Scientist: The target is non-specific lipid-transfer protein 2 from Arabidopsis thaliana.

Target sequence: LMSCGTVNGNLAGCIAYLTRGAPLTQGCCNGVTNLKNMASTTPDRQQACRCLQSAAKAVGPGLNTARAAGLPSACKVNIPYKISASTNCNTVR

Starting minibinder: SQEEKYDIDALKLLVRRAREVLREYRRIMREGRKSGKYSEKELRELIQETKDKLDFLRNVFKASLPYVSDEKLKKELESLIKEINSL

Co-folded model of the target and the binder:
């Protein structure tokens, strides 16, 4: 399974968008695309989901939850789950 | 900054968050085994969840370091990375 270190590194460019309302950048969306491309199996997608859930919890109350949940759509990347502290990652297919 | 991958103020926000999570980790390690508070499984899960938060923050700080020019912030990030590594 892929590491959360790799998953989290790809989201580093998204932090300002998700916490301070900064504009969405191409660097952020490139990271989202990389995350999708790395997660080619159901176990990989479940692991990515768990890593992203931990990331959301790590950011905590400063997280813009609507932006986090909508980030794949905003970058035009199809990811089959929401980036949220509350996602049930066991249901990700 | 034009060349930084991250907003400096967002990084400072995460530094404050990391200090908060580190305090929680230390509280859990000091107090979490008191009689009747948690089962062993509950305690392991709480410790792991807190470590997962710190792992995320450490990874963001590591990724940010090459792009931070503010010397005070750079030293603070390095200190946090070292502290989290020692847990």
């Amino acid at each position: 399974l892929m590491s959360c270190g790799t998953v989290n590194g790809n989201l580093a460019g998204c932090i300002a968008y998700l916490t301070r309302g900064a504009p969405l950048t191409q660097g952020c969306c490139n990271g989202v695309t990389n995350l999708k491309n790395m997660a080619s199996t159901t176990p990989d997608r479940q692991q990515a989901c768990r890593c992203l859930q931990s990331a959301a919890k790590a950011v905590g109350p400063g997280l813009n939850t609507a932006r986090a949940a909508g980030l794949p759509s905003a970058c035009k990347v199809n990811i089959p789950y929401k980036i949220s502290a509350s996602t049930n990652c066991n249901t990700v297919r | 900054s034009q060349e930084e991958k991250y907003d400096i103020d967002a990084l400072k926000l995460l530094v404050r968050r990391a200090r908060e999570v580190l305090r929680e980790y230390r509280r859990i390690m000091r107090e979490g085994r008191k009689s009747g508070k948690y089962s062993e499984k509950e305690l392991r899960e709480l410790i792991q969840e807190t470590k997962d938060k710190l792992d995320f923050l450490r990874n963001v700080f590591k990724a940010s370091l090459p792009y931070v020019s503010d010397e005070k912030l750079k030293k603070e990030l390095e200190s946090l990375i070292k502290e989290i590594n020692s847990l």

Every structure and binding effect discussed here is computed, not measured.

Rate L57V as positive, negative or null for affinity.

Colleague: Null, by prediction. Leu57, on the binder's second helix, only grazes target Ala58, and the shorter valine has no lasting contact. Contacts elsewhere are both gained and lost, and the starting design remains the baseline.

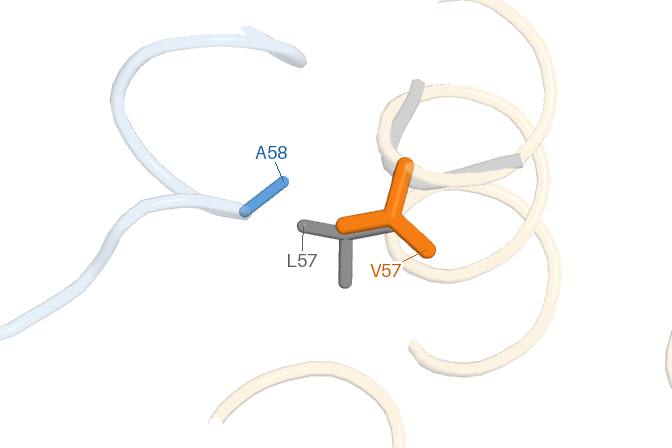
L57V beside target Ala58, with the old side chain gray, the new one orange and the target's residues blue. These views use one predicted model apiece and draw its polar contacts as dashes; the text goes by what most predictions agree on, which may be fewer bonds.

Scientist: Give me a call on L57F: keep, cut or indifferent?

Colleague: Keep; predicted binding improves. Phenylalanine rests against target Ala58, so the larger ring probably fills a gap that leucine leaves open. This becomes the baseline.

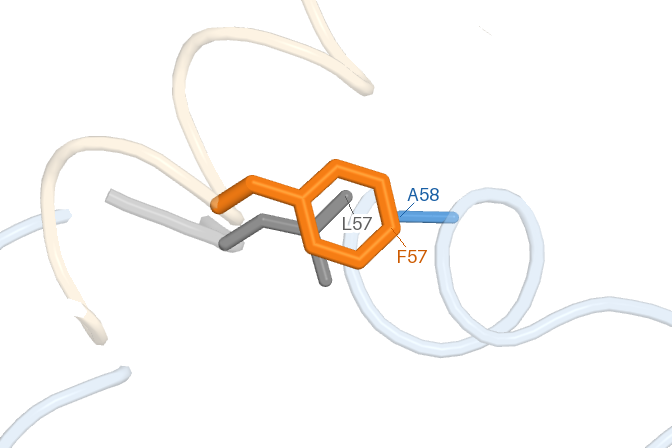
L57F beside target Ala58.

Scientist: Will the target be bound less tightly after D9E?

Colleague: No, about equally tightly in the model. Asp9, on the binder's first helix, forms a salt bridge with target Arg20. Glutamate still touches that arginine but loses the bridge, while binder Tyr6 picks up target Gly13. The baseline stays.

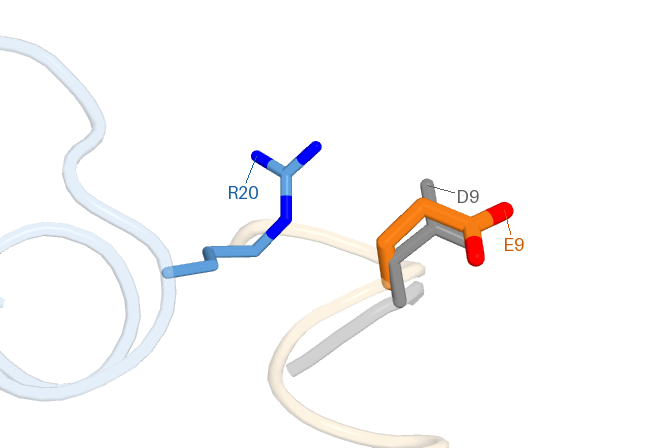
D9E beside target Arg20.

Scientist: Does K53M improve affinity?

Colleague: Yes, predicted affinity improves slightly. On the binder's second helix, both side chains lie against target Lys57 and Ala58. Methionine may help by keeping a long, flexible chain while removing a positive charge beside that lysine, which binder Glu49 now also touches. The edit joins the baseline.

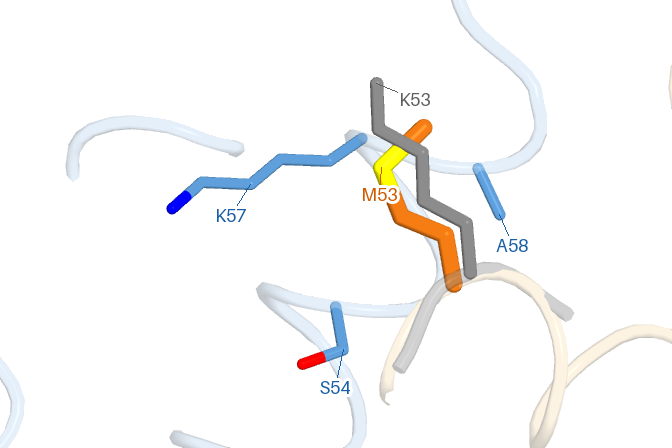
K53M with target Ser54, Lys57 and Ala58.

Scientist: Before I put L13M on the order sheet, does it hurt binding?

Colleague: No, it's predicted to be essentially neutral. This first-helix side chain trades target Arg20 for Thr19. Binder Asp7 gains packing against Arg20, but binder Glu49 leaves target Lys57. The edit isn't carried forward.

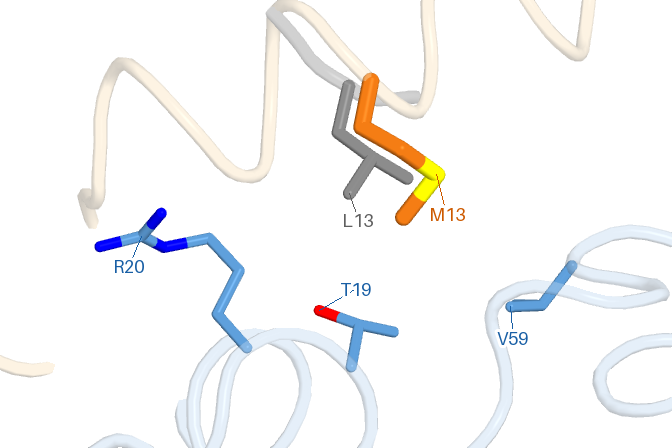
L13M with target Thr19, Arg20 and Val59.

Scientist: What would you expect L14M/M53R to do to binding strength?

Colleague: I'd expect it to weaken greatly. In the first helix, binder Met14 keeps leucine's contact with target Ile15 and adds Val59. Binder Arg53 keeps target Ala58 but loses Lys57, possibly through charge repulsion. Binder Arg17 also loses its hydrogen bond to the Lys57 backbone and its contact with Val59. This round can't separate the two edits, and neither is kept.

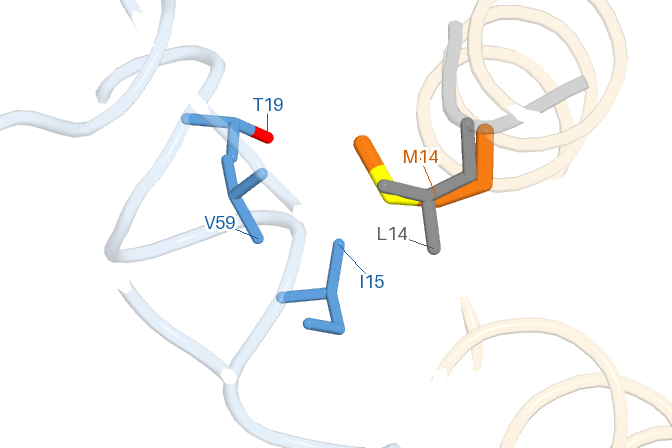
L14M with target Ile15, Thr19 and Val59.

Scientist: Is M53T positive, negative or null for affinity?

Colleague: Strongly negative, by prediction. Binder Met53 lies against target Lys57 and Ala58, which a short, branched, polar threonine may be unable to cover. The model can't place this variant reliably, so there are no new contacts to check that idea against. Methionine stays.

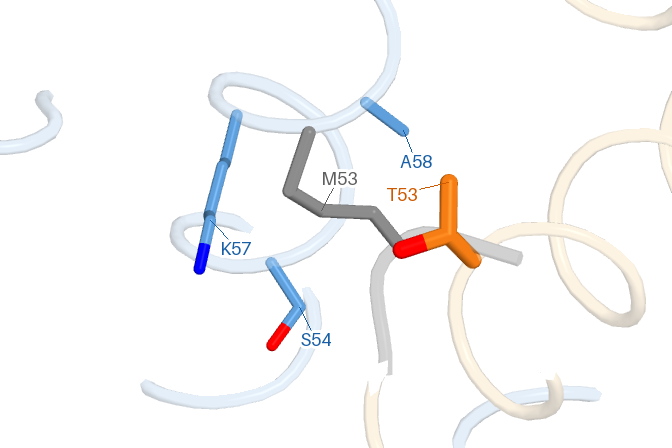
M53T with target Ser54, Lys57 and Ala58.

Scientist: Your call on L14V: keep, cut or indifferent?

Colleague: Cut; modelled binding worsens sharply. Binder Leu14 sits against target Ile15, which valine hardly reaches. Binder Asp7 and Asp9 also lose interactions with target Arg20, and binder Arg17 loses its hydrogen bond to target Lys57. Being hydrophobic seems insufficient here without the length.

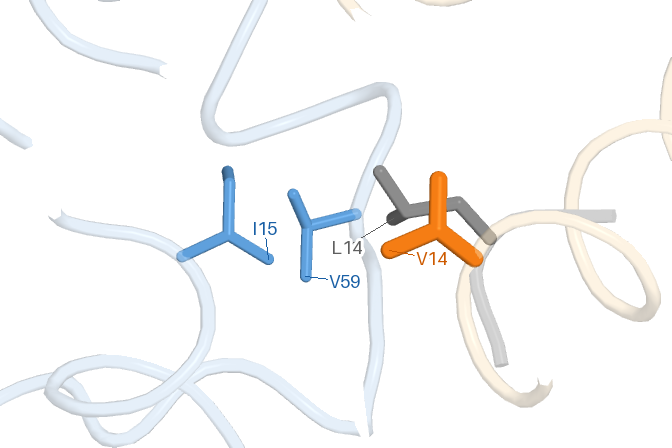
L14V with target Ile15 and Val59.

Scientist: Will the target be held less tightly after D7L/D9E?

Colleague: No, slightly more tightly, as computed. In the first helix, binder Asp7 touches target Ala16 and forms a salt bridge with Arg20, whereas leucine merely brushes Ala16. Binder position 9 touches Arg20 either way. Elsewhere, binder Tyr6 gains target Ala22 and Pro23, and binder Ala10 gains target Ile15, while some second-helix contacts go. The benefit may come from the first helix settling differently. Both edits enter the baseline.

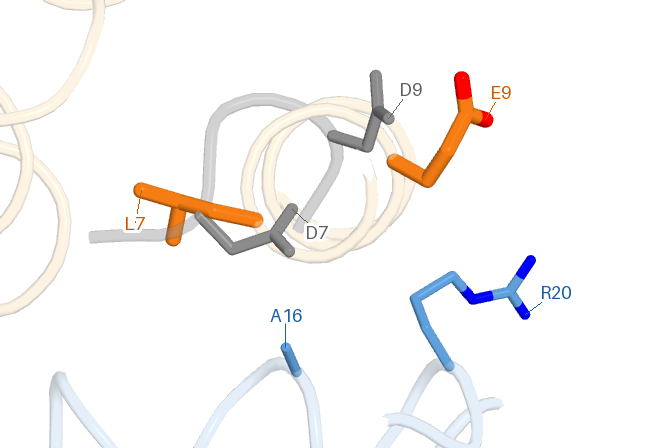
D7L/D9E with target Ala16 and Arg20.

Scientist: Does affinity improve with E3Y?

Colleague: No, predicted affinity is steady. Glu3, near the binder's N-terminus, only skims target Thr25. Tyrosine hydrogen-bonds to the backbone of target Gly13 and lies against Ala16, Ala22 and Thr25. The contacts don't explain why this brings no gain. The baseline is unchanged.

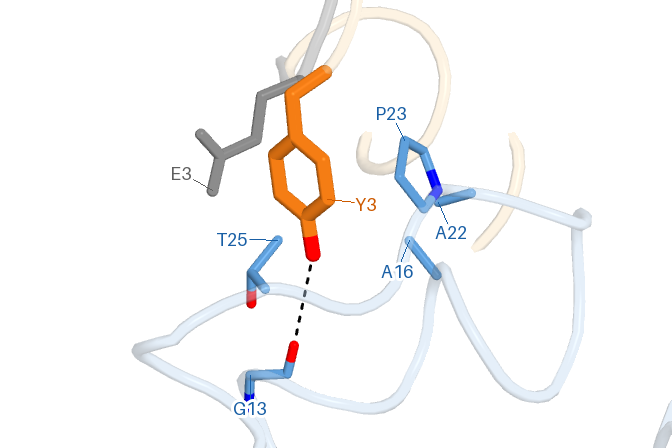
E3Y with target Gly13, Ala16, Ala22, Pro23 and Thr25.

Scientist: Before I order N59E, does it hurt binding?

Colleague: No, the prediction is essentially neutral. On the binder's second helix, asparagine and glutamate both meet target Gly5 and Asn8, neither of which offers a charge to pair with. Asparagine stays.

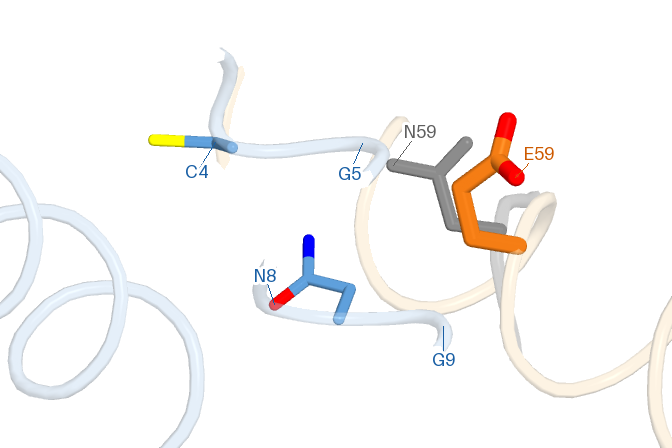
N59E with target Cys4, Gly5, Asn8 and Gly9.

Scientist: What do you expect L7R to do to binding, if anything?

Colleague: Probably nothing, going by the model. Arginine, like leucine, only grazes target Ala16, and contacts elsewhere shift both ways. That such different side chains fare alike suggests binder position 7 needn't be hydrophobic. Leucine stays.

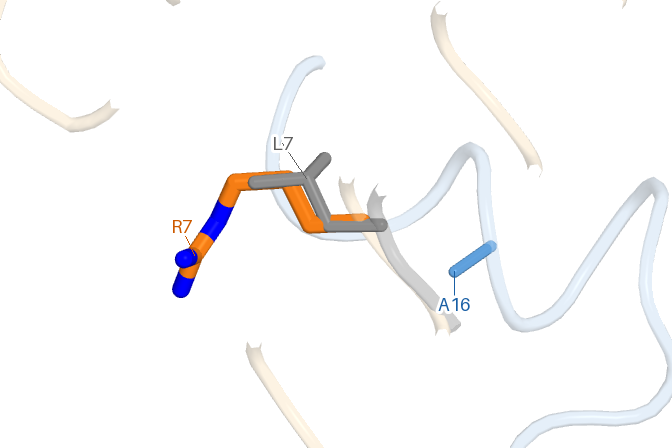
L7R beside target Ala16.

Scientist: Rate E9D for affinity: positive, negative or null?

Colleague: Null is the prediction. Either acid leans on target Arg20, and the baseline keeps glutamate. Since this swap is neutral in both directions, the slight gain from D7L/D9E probably belongs to D7L, perhaps more through removing aspartate than adding leucine.

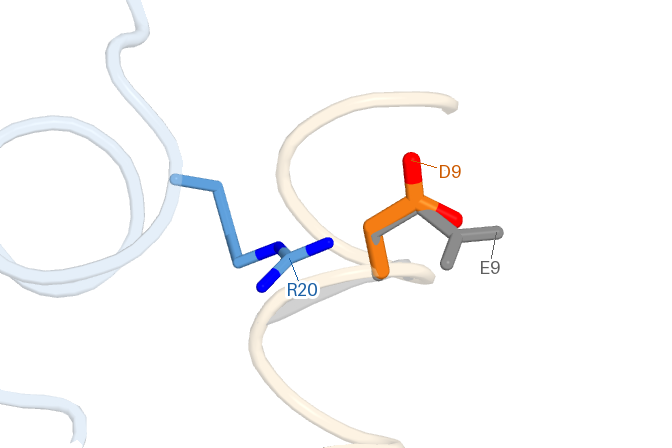
E9D beside target Arg20.

Scientist: Keep, cut or indifferent on R17E?

Colleague: Cut; predicted binding is far worse. From the binder's first helix, Arg17 hydrogen-bonds to the backbone of target Lys57 and Ala58 and rests on Val59. With glutamate, no dependable binding arrangement emerges. A likely reason is that it is shorter and can't donate hydrogen bonds to backbone carbonyls.

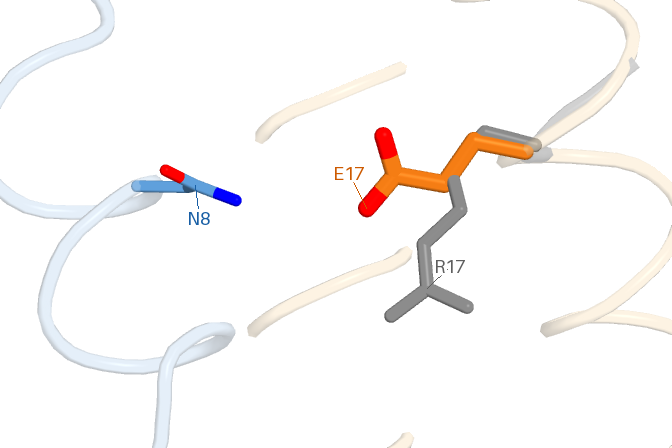
R17E with target Asn8, the old binder superimposed on the new pose.

Scientist: Will the target be bound less tightly after Y6M/M53I?

Colleague: Yes, far less tightly in the model. Binder Tyr6 covers Ala22 and Pro23 in a target loop, while methionine meets Gly21 and Ala22. Binder Ile53 keeps the contact with target Ala58, but binder Arg17 loses target Val59. Losing the ring or adding a branched side chain could be responsible; this round doesn't say which. Neither edit is kept.

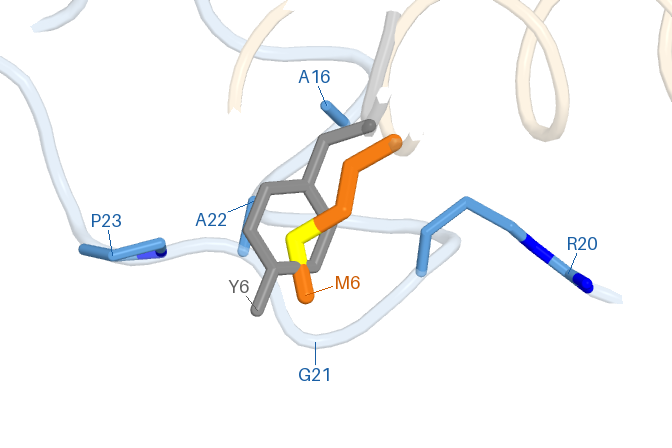
Y6M with target Ala16, Arg20, Gly21, Ala22 and Pro23.

Scientist: Which design comes out best overall?

Colleague: The baseline carrying D7L/D9E/K53M/L57F. It is predicted to bind far better than the start, and its interface is modelled with confidence.

Final sequence: SQEEKYLIEALKLLVRRAREVLREYRRIMREGRKSGKYSEKELRELIQETKDMLDFFRNVFKASLPYVSDEKLKKELESLIKEINSL

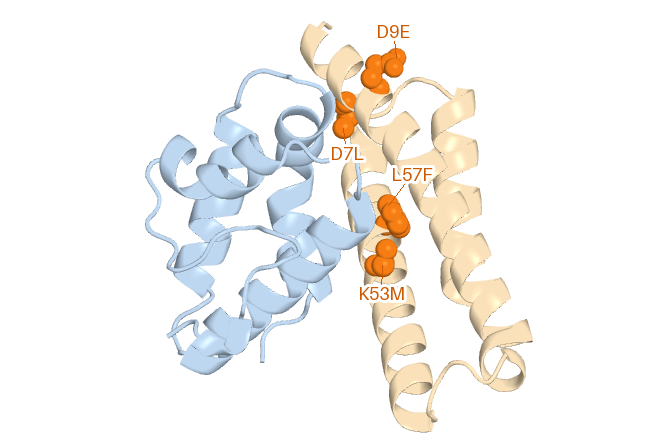
The whole final complex, with the target pale blue, the binder pale orange and side chains that differ from the start as orange spheres.

Scientist: What does this target want from a binder?

Colleague: The predictions favor nonpolar cover over target Ile15, Ala58 and Val59, together with hydrogen bonds to the target's backbone. On the binder's first helix, that means a long donor, Arg17, and a hydrophobic residue with enough reach, Leu14. Binder Ala10 sits against target Ile15 and Ala16, and binder Tyr6 lies on the nearby loop, though neither is varied alone.

On the second helix, they favor a large aromatic at binder position 57 and, slightly, an uncharged, flexible methionine at 53. Binder Phe56 spans target Asn8, Ile15, Ala55, Ala58 and Val59, and binder Glu49 forms a salt bridge with target Lys57, but their importance is inferred from contacts only.

Binder positions 3, 9, 13 and 59 tolerate the alternatives tried, and position 7 takes leucine or arginine alike. The edits to avoid are L14V, R17E and M53T, along with the pairs L14M/M53R and Y6M/M53I.